User: The target is a predicted component of a Type II/IV secretion system from Thermoproteus: MILYGSPEEIRGALEDEAAKLMSLKGKDPHLDKYIDNKLKVLKECFNKLKNIHSNYIQIIAISSCDIIELGQ

The starting binder is a nanobody: QVQLQESGGGLVQAGGSLRLSCTTSGFSISNYNMSWFRQAPGEEREFVGAILSSSGNTYYADSVKGRFTISRDNAKNTFYLQMNSLKTEDTAVYYCAATEVSRGLFYEYDYWGQGTQVTVSS

The predicted pose of the binder on its target:
């Protein structure tokens, strides 16, 4: 999934994805472990956005947090 | 000091409704994401739902979708959980929890309430 926007807009999309993942956790320990790992990647991605000063960015893949700064 | 206080719990018959409140002090709720969790005896704590500060979007666990609604009132520094069509399986202690928007909604919460008991009888 490719996302475009300001760091603030992208941060909101990461929070939406995190909330969706949390809503899927249940009684399956293996699925829950997978979800927890994805939440960890989202948290790392969220933290990377704090260090970006560009006003416009692109994330190529949320799962790996590949960020391209597109402008100012 | 930051504090969260749940209220509105109690005993209700299956099919009934309750509205829980989470009143905050020491911060503006506009700067925090808020979530509801619940825990039954002998069970792990379960995510119930969340309201995101920036978007106002709400998210719910599948077990409560269509029955529970989260809302907020910034003027009262209060979050709500409206619970309709209650089932005995909804019996639990309900907690509200908050995290700063700068930290995100990532299973770690800065502040928790003490909990309010909801008991659903058949």

Where do they meet?

Model: On a helical target surface, where acidic Glu15 and Asp16 and basic Lys43 and Lys50 accompany nonpolar Ala18, Ala19, Met22, Leu39, Leu42 and Phe46. The nanobody mainly uses its CDR2 and CDR3 loops, numbered here sequentially rather than by an antibody scheme. All structures and binding changes are computed, not measured.

User: The start is the current lead. What does Leu52Tyr + Phe106Leu do to it?

Model: Binder Leu52 in CDR2 lies against target Glu15 and Asp16, and Phe106 in CDR3 against target Ala18, Leu42, Lys43 and Phe46. The pair is expected to hurt. No reliable pose emerges, though leucine may underfill the phenylalanine's site.

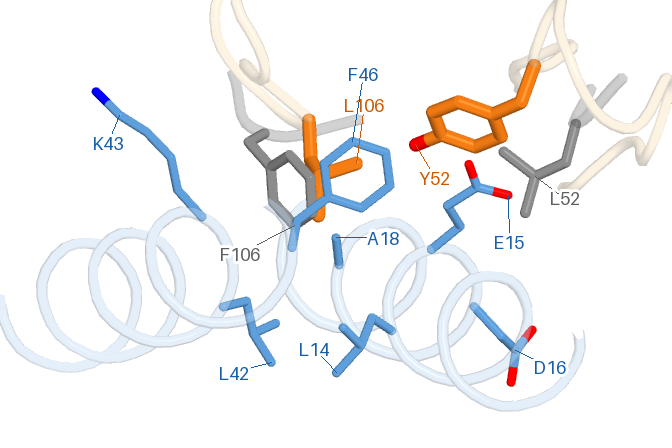
Leu52Tyr + Phe106Leu, with old side chains gray, new ones orange, and target residues, including Glu15, Asp16 and Phe46, blue. Here and below, any dashes link polar atoms that lie close in one sampled model; only those that persist from model to model count as bonds in the text.

User: And Asn33Arg + Tyr59Lys?

Model: Asn33 in CDR1 hydrogen-bonds to target Glu15. Tyr59 in CDR2 hydrogen-bonds to target Asp16 and rests on Ala19 and Lys20. Replacing both is expected to hurt, and the binder's placement becomes too uncertain to say why.

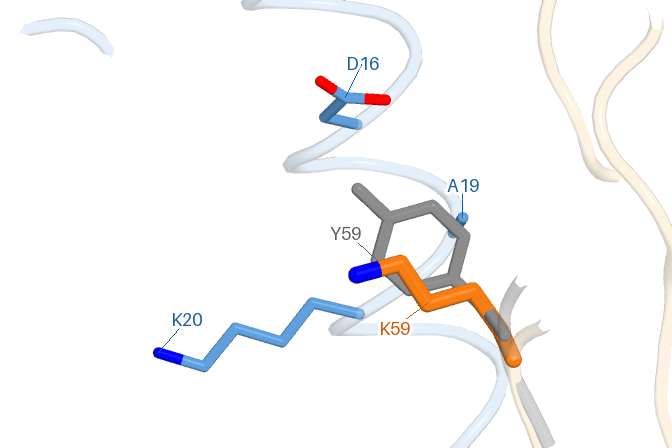
Tyr59Lys with target Asp16, Ala19 and Lys20.

User: What about Ser55Tyr?

Model: Ser55 in CDR2 only grazes target Asp16. Predicted binding is about the same, so the mutation is not kept. The tyrosine finds no lasting partner, although CDR3 gains some contacts.

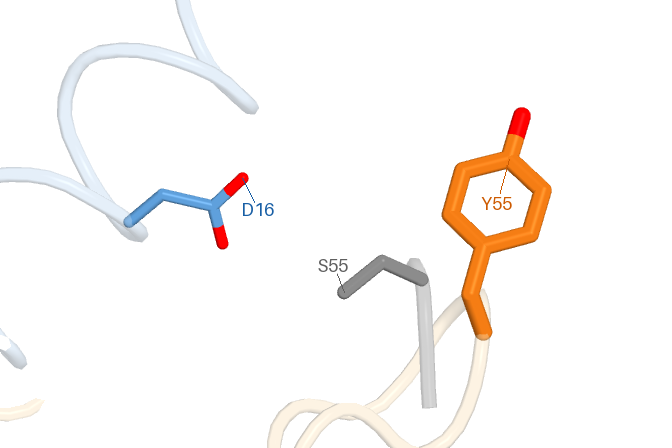
Ser55Tyr with target Asp16.

User: How does Tyr59Lys fare alone?

Model: It removes the ring lying across target Asp16, Ala19 and Lys20, and is expected to hurt. The pose is unresolved, but a flexible lysine probably replaces that flat surface poorly.

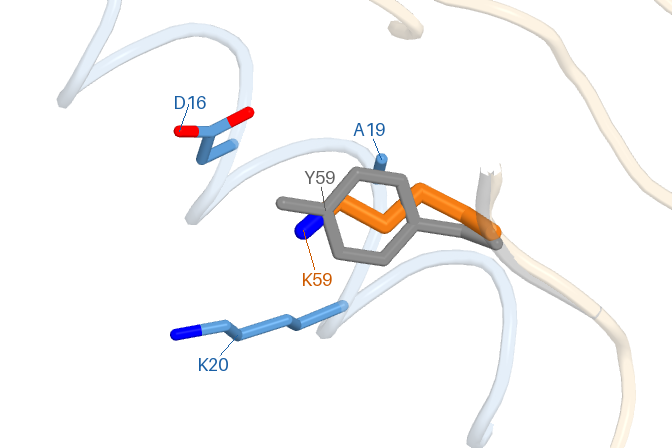
Tyr59Lys laid onto the earlier design's pose, with target Asp16, Ala19 and Lys20.

User: Asn33Ile + Phe106Trp?

Model: Binder Asn33 bonds to target Glu15, while binder Phe106 sits by target Leu42 and Phe46. This combination is expected to hurt. There is no dependable pose to read, but isoleucine cannot make that bond, and tryptophan may be too large.

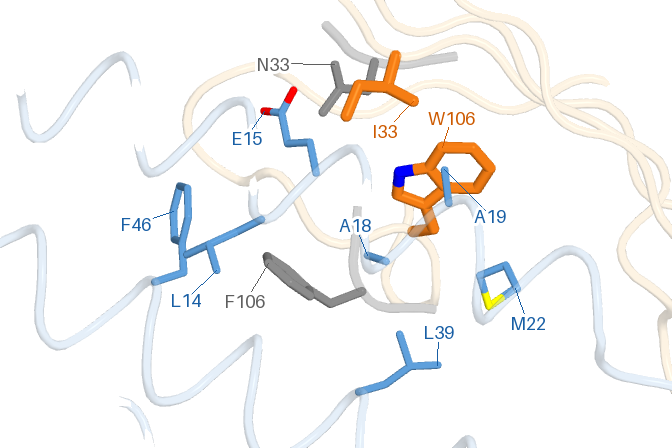
Asn33Ile + Phe106Trp with target Glu15, Ala18, Met22 and Phe46.

User: What happens with Leu52Arg + Arg103Tyr?

Model: Binder Leu52 contacts target Glu15 and Asp16, and Arg103 in CDR3 brushes target Phe46. Together the mutations are expected to hurt. The model settles on no clear arrangement, leaving the cause open.

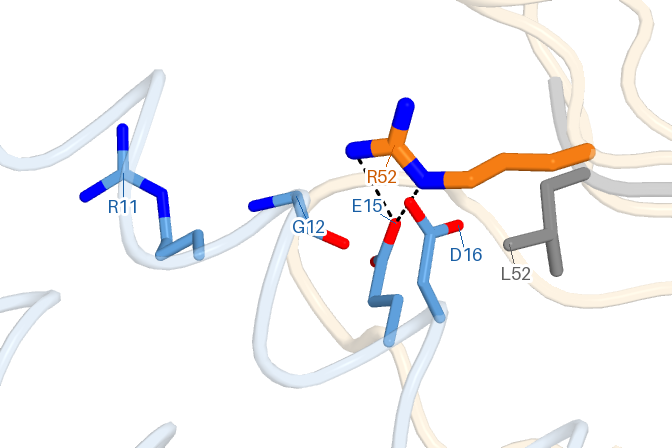
Leu52Arg with target Arg11, Gly12, Glu15 and Asp16.

User: And Tyr59Arg + Ser102Ala?

Model: Binder Tyr59 bonds to target Asp16, and Ser102 in CDR3 bonds through its backbone to target Lys50. Changing them is expected to hurt. The new contacts are uncertain, but losing the ring is a plausible cause.

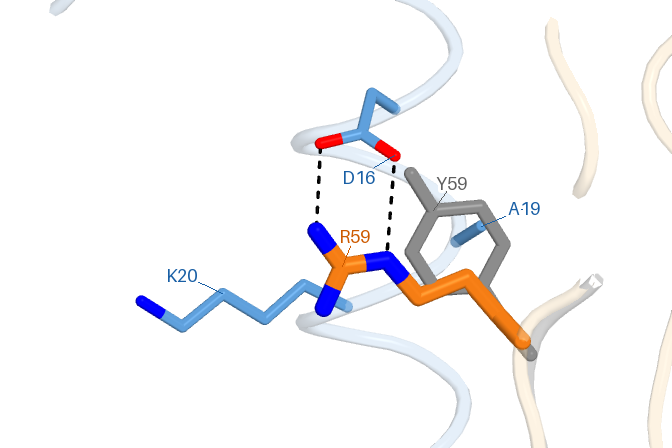
Tyr59Arg with target Asp16, Ala19 and Lys20.

User: What about Asn33Lys + Tyr59Lys?

Model: The old side chains hydrogen-bond to target Glu15 and Asp16, respectively. Two lysines are expected to hurt, and they yield no trustworthy pose. Simply offering these acids positive charges appears insufficient.

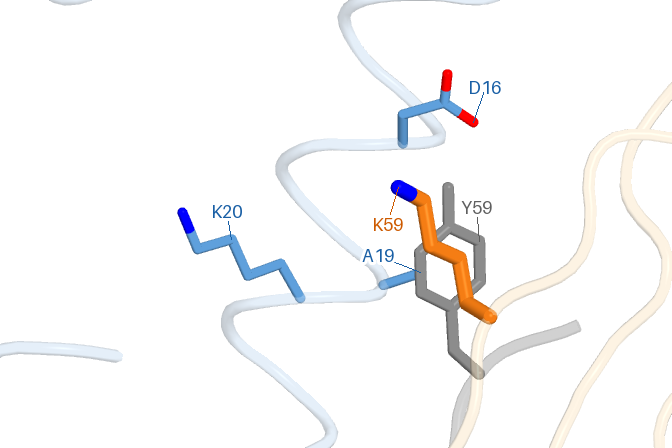
Tyr59Lys with target Asp16, Ala19 and Lys20.

User: What does Tyr107Gly do?

Model: Tyr107 in CDR3 leans on target Leu39. The mutation is expected to help greatly, and this variant replaces the start as the current lead. Glycine just skims target Met22, but binder Ser54 and Asn57 gain hydrogen bonds to target Glu15 and Asp16. Less bulk or a freer backbone may let the whole binder seat better.

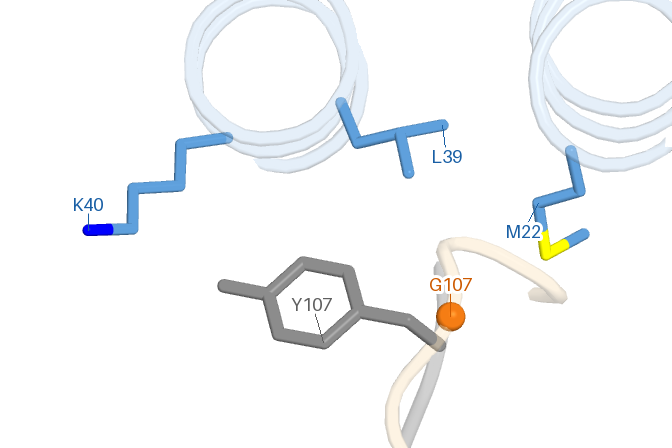
Tyr107Gly with target Met22, Leu39 and Lys40.

User: And Gly107Leu + Tyr109Ala?

Model: Both CDR3 residues lightly touch target Met22. The trial is expected to hurt, so neither mutation stays. Leucine presses on target Met22 and Leu39, alanine has no stable contact, and binder Leu105 loses its hold on target Glu15 and Met22. Bulk at 107 may displace the loop, though losing Tyr109 could also matter.

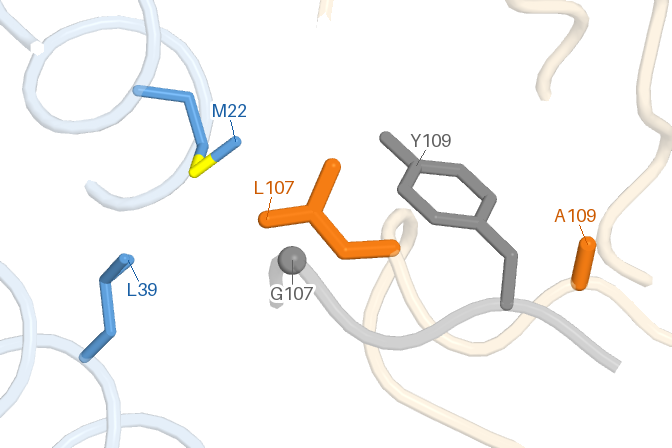
Gly107Leu + Tyr109Ala with target Met22 and Leu39.

User: How about Ser102Arg + Leu105Phe?

Model: Binder Ser102 makes a backbone bond to target Lys50. Leu105 in CDR3 makes one to target Glu15 and touches Met22. The pair is expected to help and joins the current lead. Both bonds persist, and phenylalanine spreads across target Glu15, Ala19 and Met22. That broader contact may explain the gain, but neither mutation is tested alone.

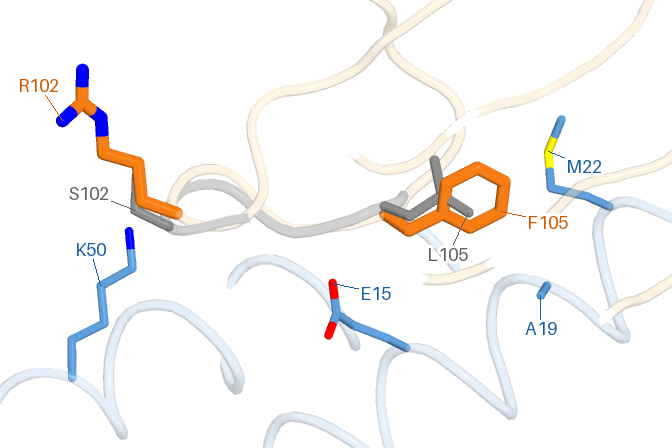
Ser102Arg + Leu105Phe with target Glu15, Ala19, Met22 and Lys50.

User: Val101Phe + Phe106Tyr?

Model: Val101 in CDR3 hardly reaches target Glu15 and Phe46, whereas binder Phe106 nestles among target Leu14, Glu15, Ala18, Leu42, Lys43 and Phe46. These mutations are expected to hurt badly. Binder Phe101 meets target Gly12 and Glu15, but the tyrosine keeps only Glu15 and Ala18, and the backbone bonds from binder 102 and 105 disappear. The hydroxyl may suit the nonpolar pocket poorly, or the added ring may shift the loop.

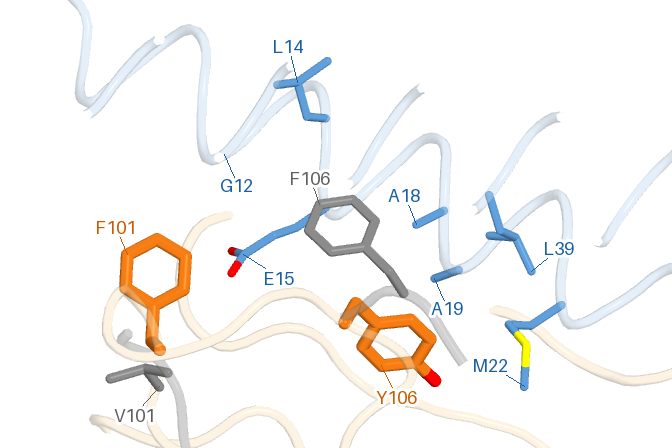
Val101Phe + Phe106Tyr with target Gly12, Leu14, Glu15 and Ala18.

User: What about Ser54Arg + Phe105Tyr?

Model: Ser54 in CDR2 hydrogen-bonds to target Glu15, and binder Phe105 covers target Glu15, Ala19 and Met22. This trial is expected to help, and both mutations enter the current lead. Tyrosine keeps the same contacts. Arginine forms salt bridges with target Glu8 and Glu15 and lies along Arg11, Gly12 and Phe46, despite Arg11's like charge. Its reach may be the advantage, though its effect is not isolated.

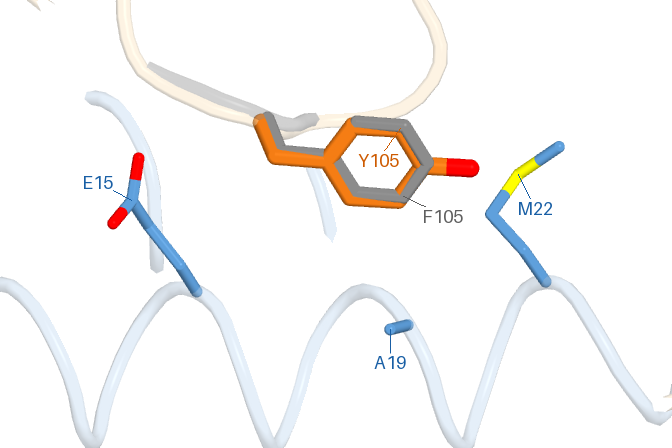
Phe105Tyr with target Glu15, Ala19 and Met22.

User: And Asn33Lys by itself?

Model: Binder Asn33 now has only marginal contact with target Glu15. Lysine is expected to hurt severely. It gains a salt bridge to that glutamate, but binder Arg54 loses contact with target Arg11, Gly12 and Phe46. A larger residue at 33 may crowd this area.

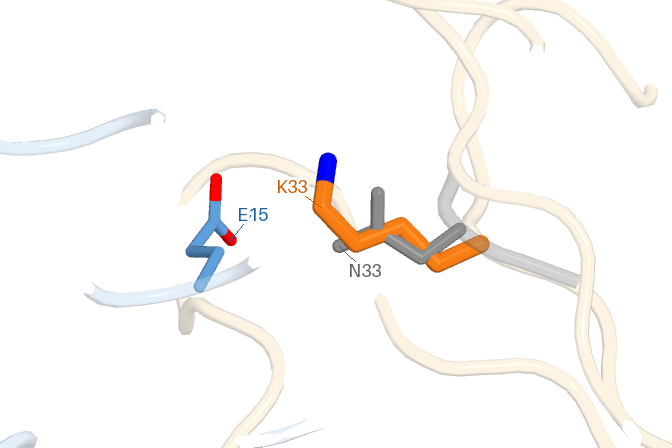
Asn33Lys with target Glu15.

User: What does Tyr105Gly do?

Model: Binder Tyr105 spans target Glu15, Ala19 and Met22, with a backbone bond to Glu15. Removing its side chain is expected to hurt. Glycine holds no consistent contact, and binder Arg54 loses packing, although binder Asn33 regains its hydrogen bond. The ring probably supports its surroundings as well as covering the helix.

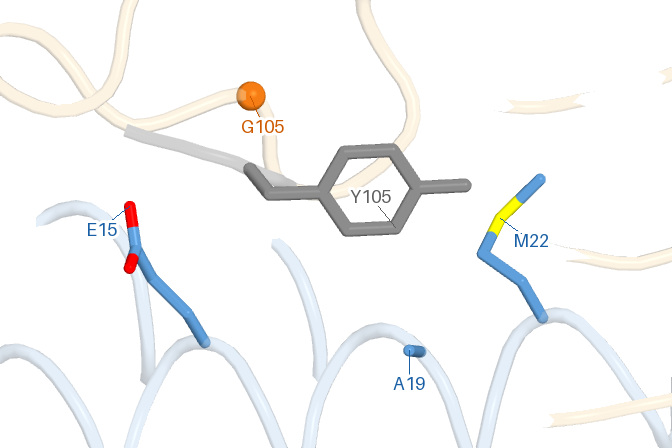
Tyr105Gly with target Glu15, Ala19 and Met22.

User: And Asn57His + Tyr59Phe?

Model: Both CDR2 residues hydrogen-bond to target Asp16. The pair is expected to make little difference, so the current lead stands. Histidine keeps its bond, while phenylalanine loses one but still rests on target Asp16, Ala19 and Lys20. This suggests the ring matters more than its hydroxyl, unless histidine compensates.

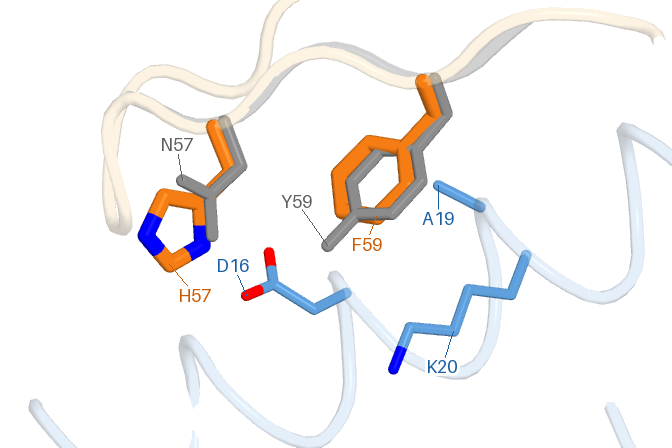
Asn57His + Tyr59Phe with target Asp16, Ala19 and Lys20.

User: Which design ranks highest overall?

Model: The one with Ser54Arg + Ser102Arg + Leu105Tyr + Tyr107Gly, predicted to bind far better than the start: QVQLQESGGGLVQAGGSLRLSCTTSGFSISNYNMSWFRQAPGEEREFVGAILSRSGNTYYADSVKGRFTISRDNAKNTFYLQMNSLKTEDTAVYYCAATEVRRGYFGEYDYWGQGTQVTVSS

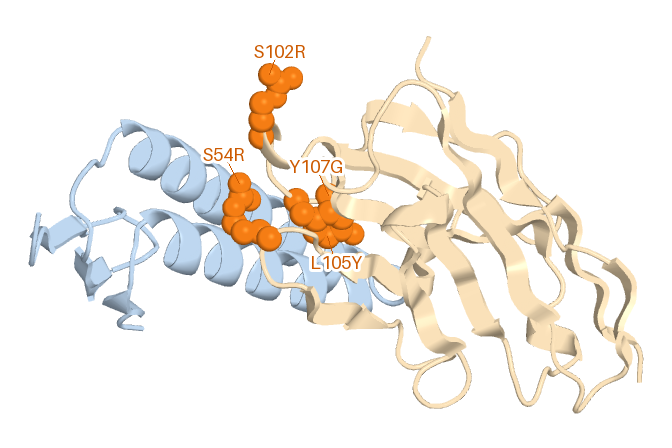
The whole final complex, target pale blue and binder pale orange, with side chains that differ from the start as orange spheres.

User: What does this target want from a binder?

Model: The predictions favor aromatic rings against its helices: phenylalanine at binder 106 by target Leu42 and Phe46, a ring at 105 over target Ala19 and Met22, and another at 59 across target Asp16 and Lys20. They also favor glycine at binder 107.

Around that core, the top design pairs Arg54 with target Glu8 and Glu15, Ser55 and Asn57 with target Asp16, Glu108 with target Lys43, and the Arg102 backbone with target Lys50. Binder Phe47, Leu52 and Tyr109 add packing.

The predictions argue against bulk at binder 107, glycine at 105, and lysine at 33 or 59, even beside an acid. Replacing binder Leu52 or Phe106 also looks unfavorable, though that evidence comes only from paired mutations.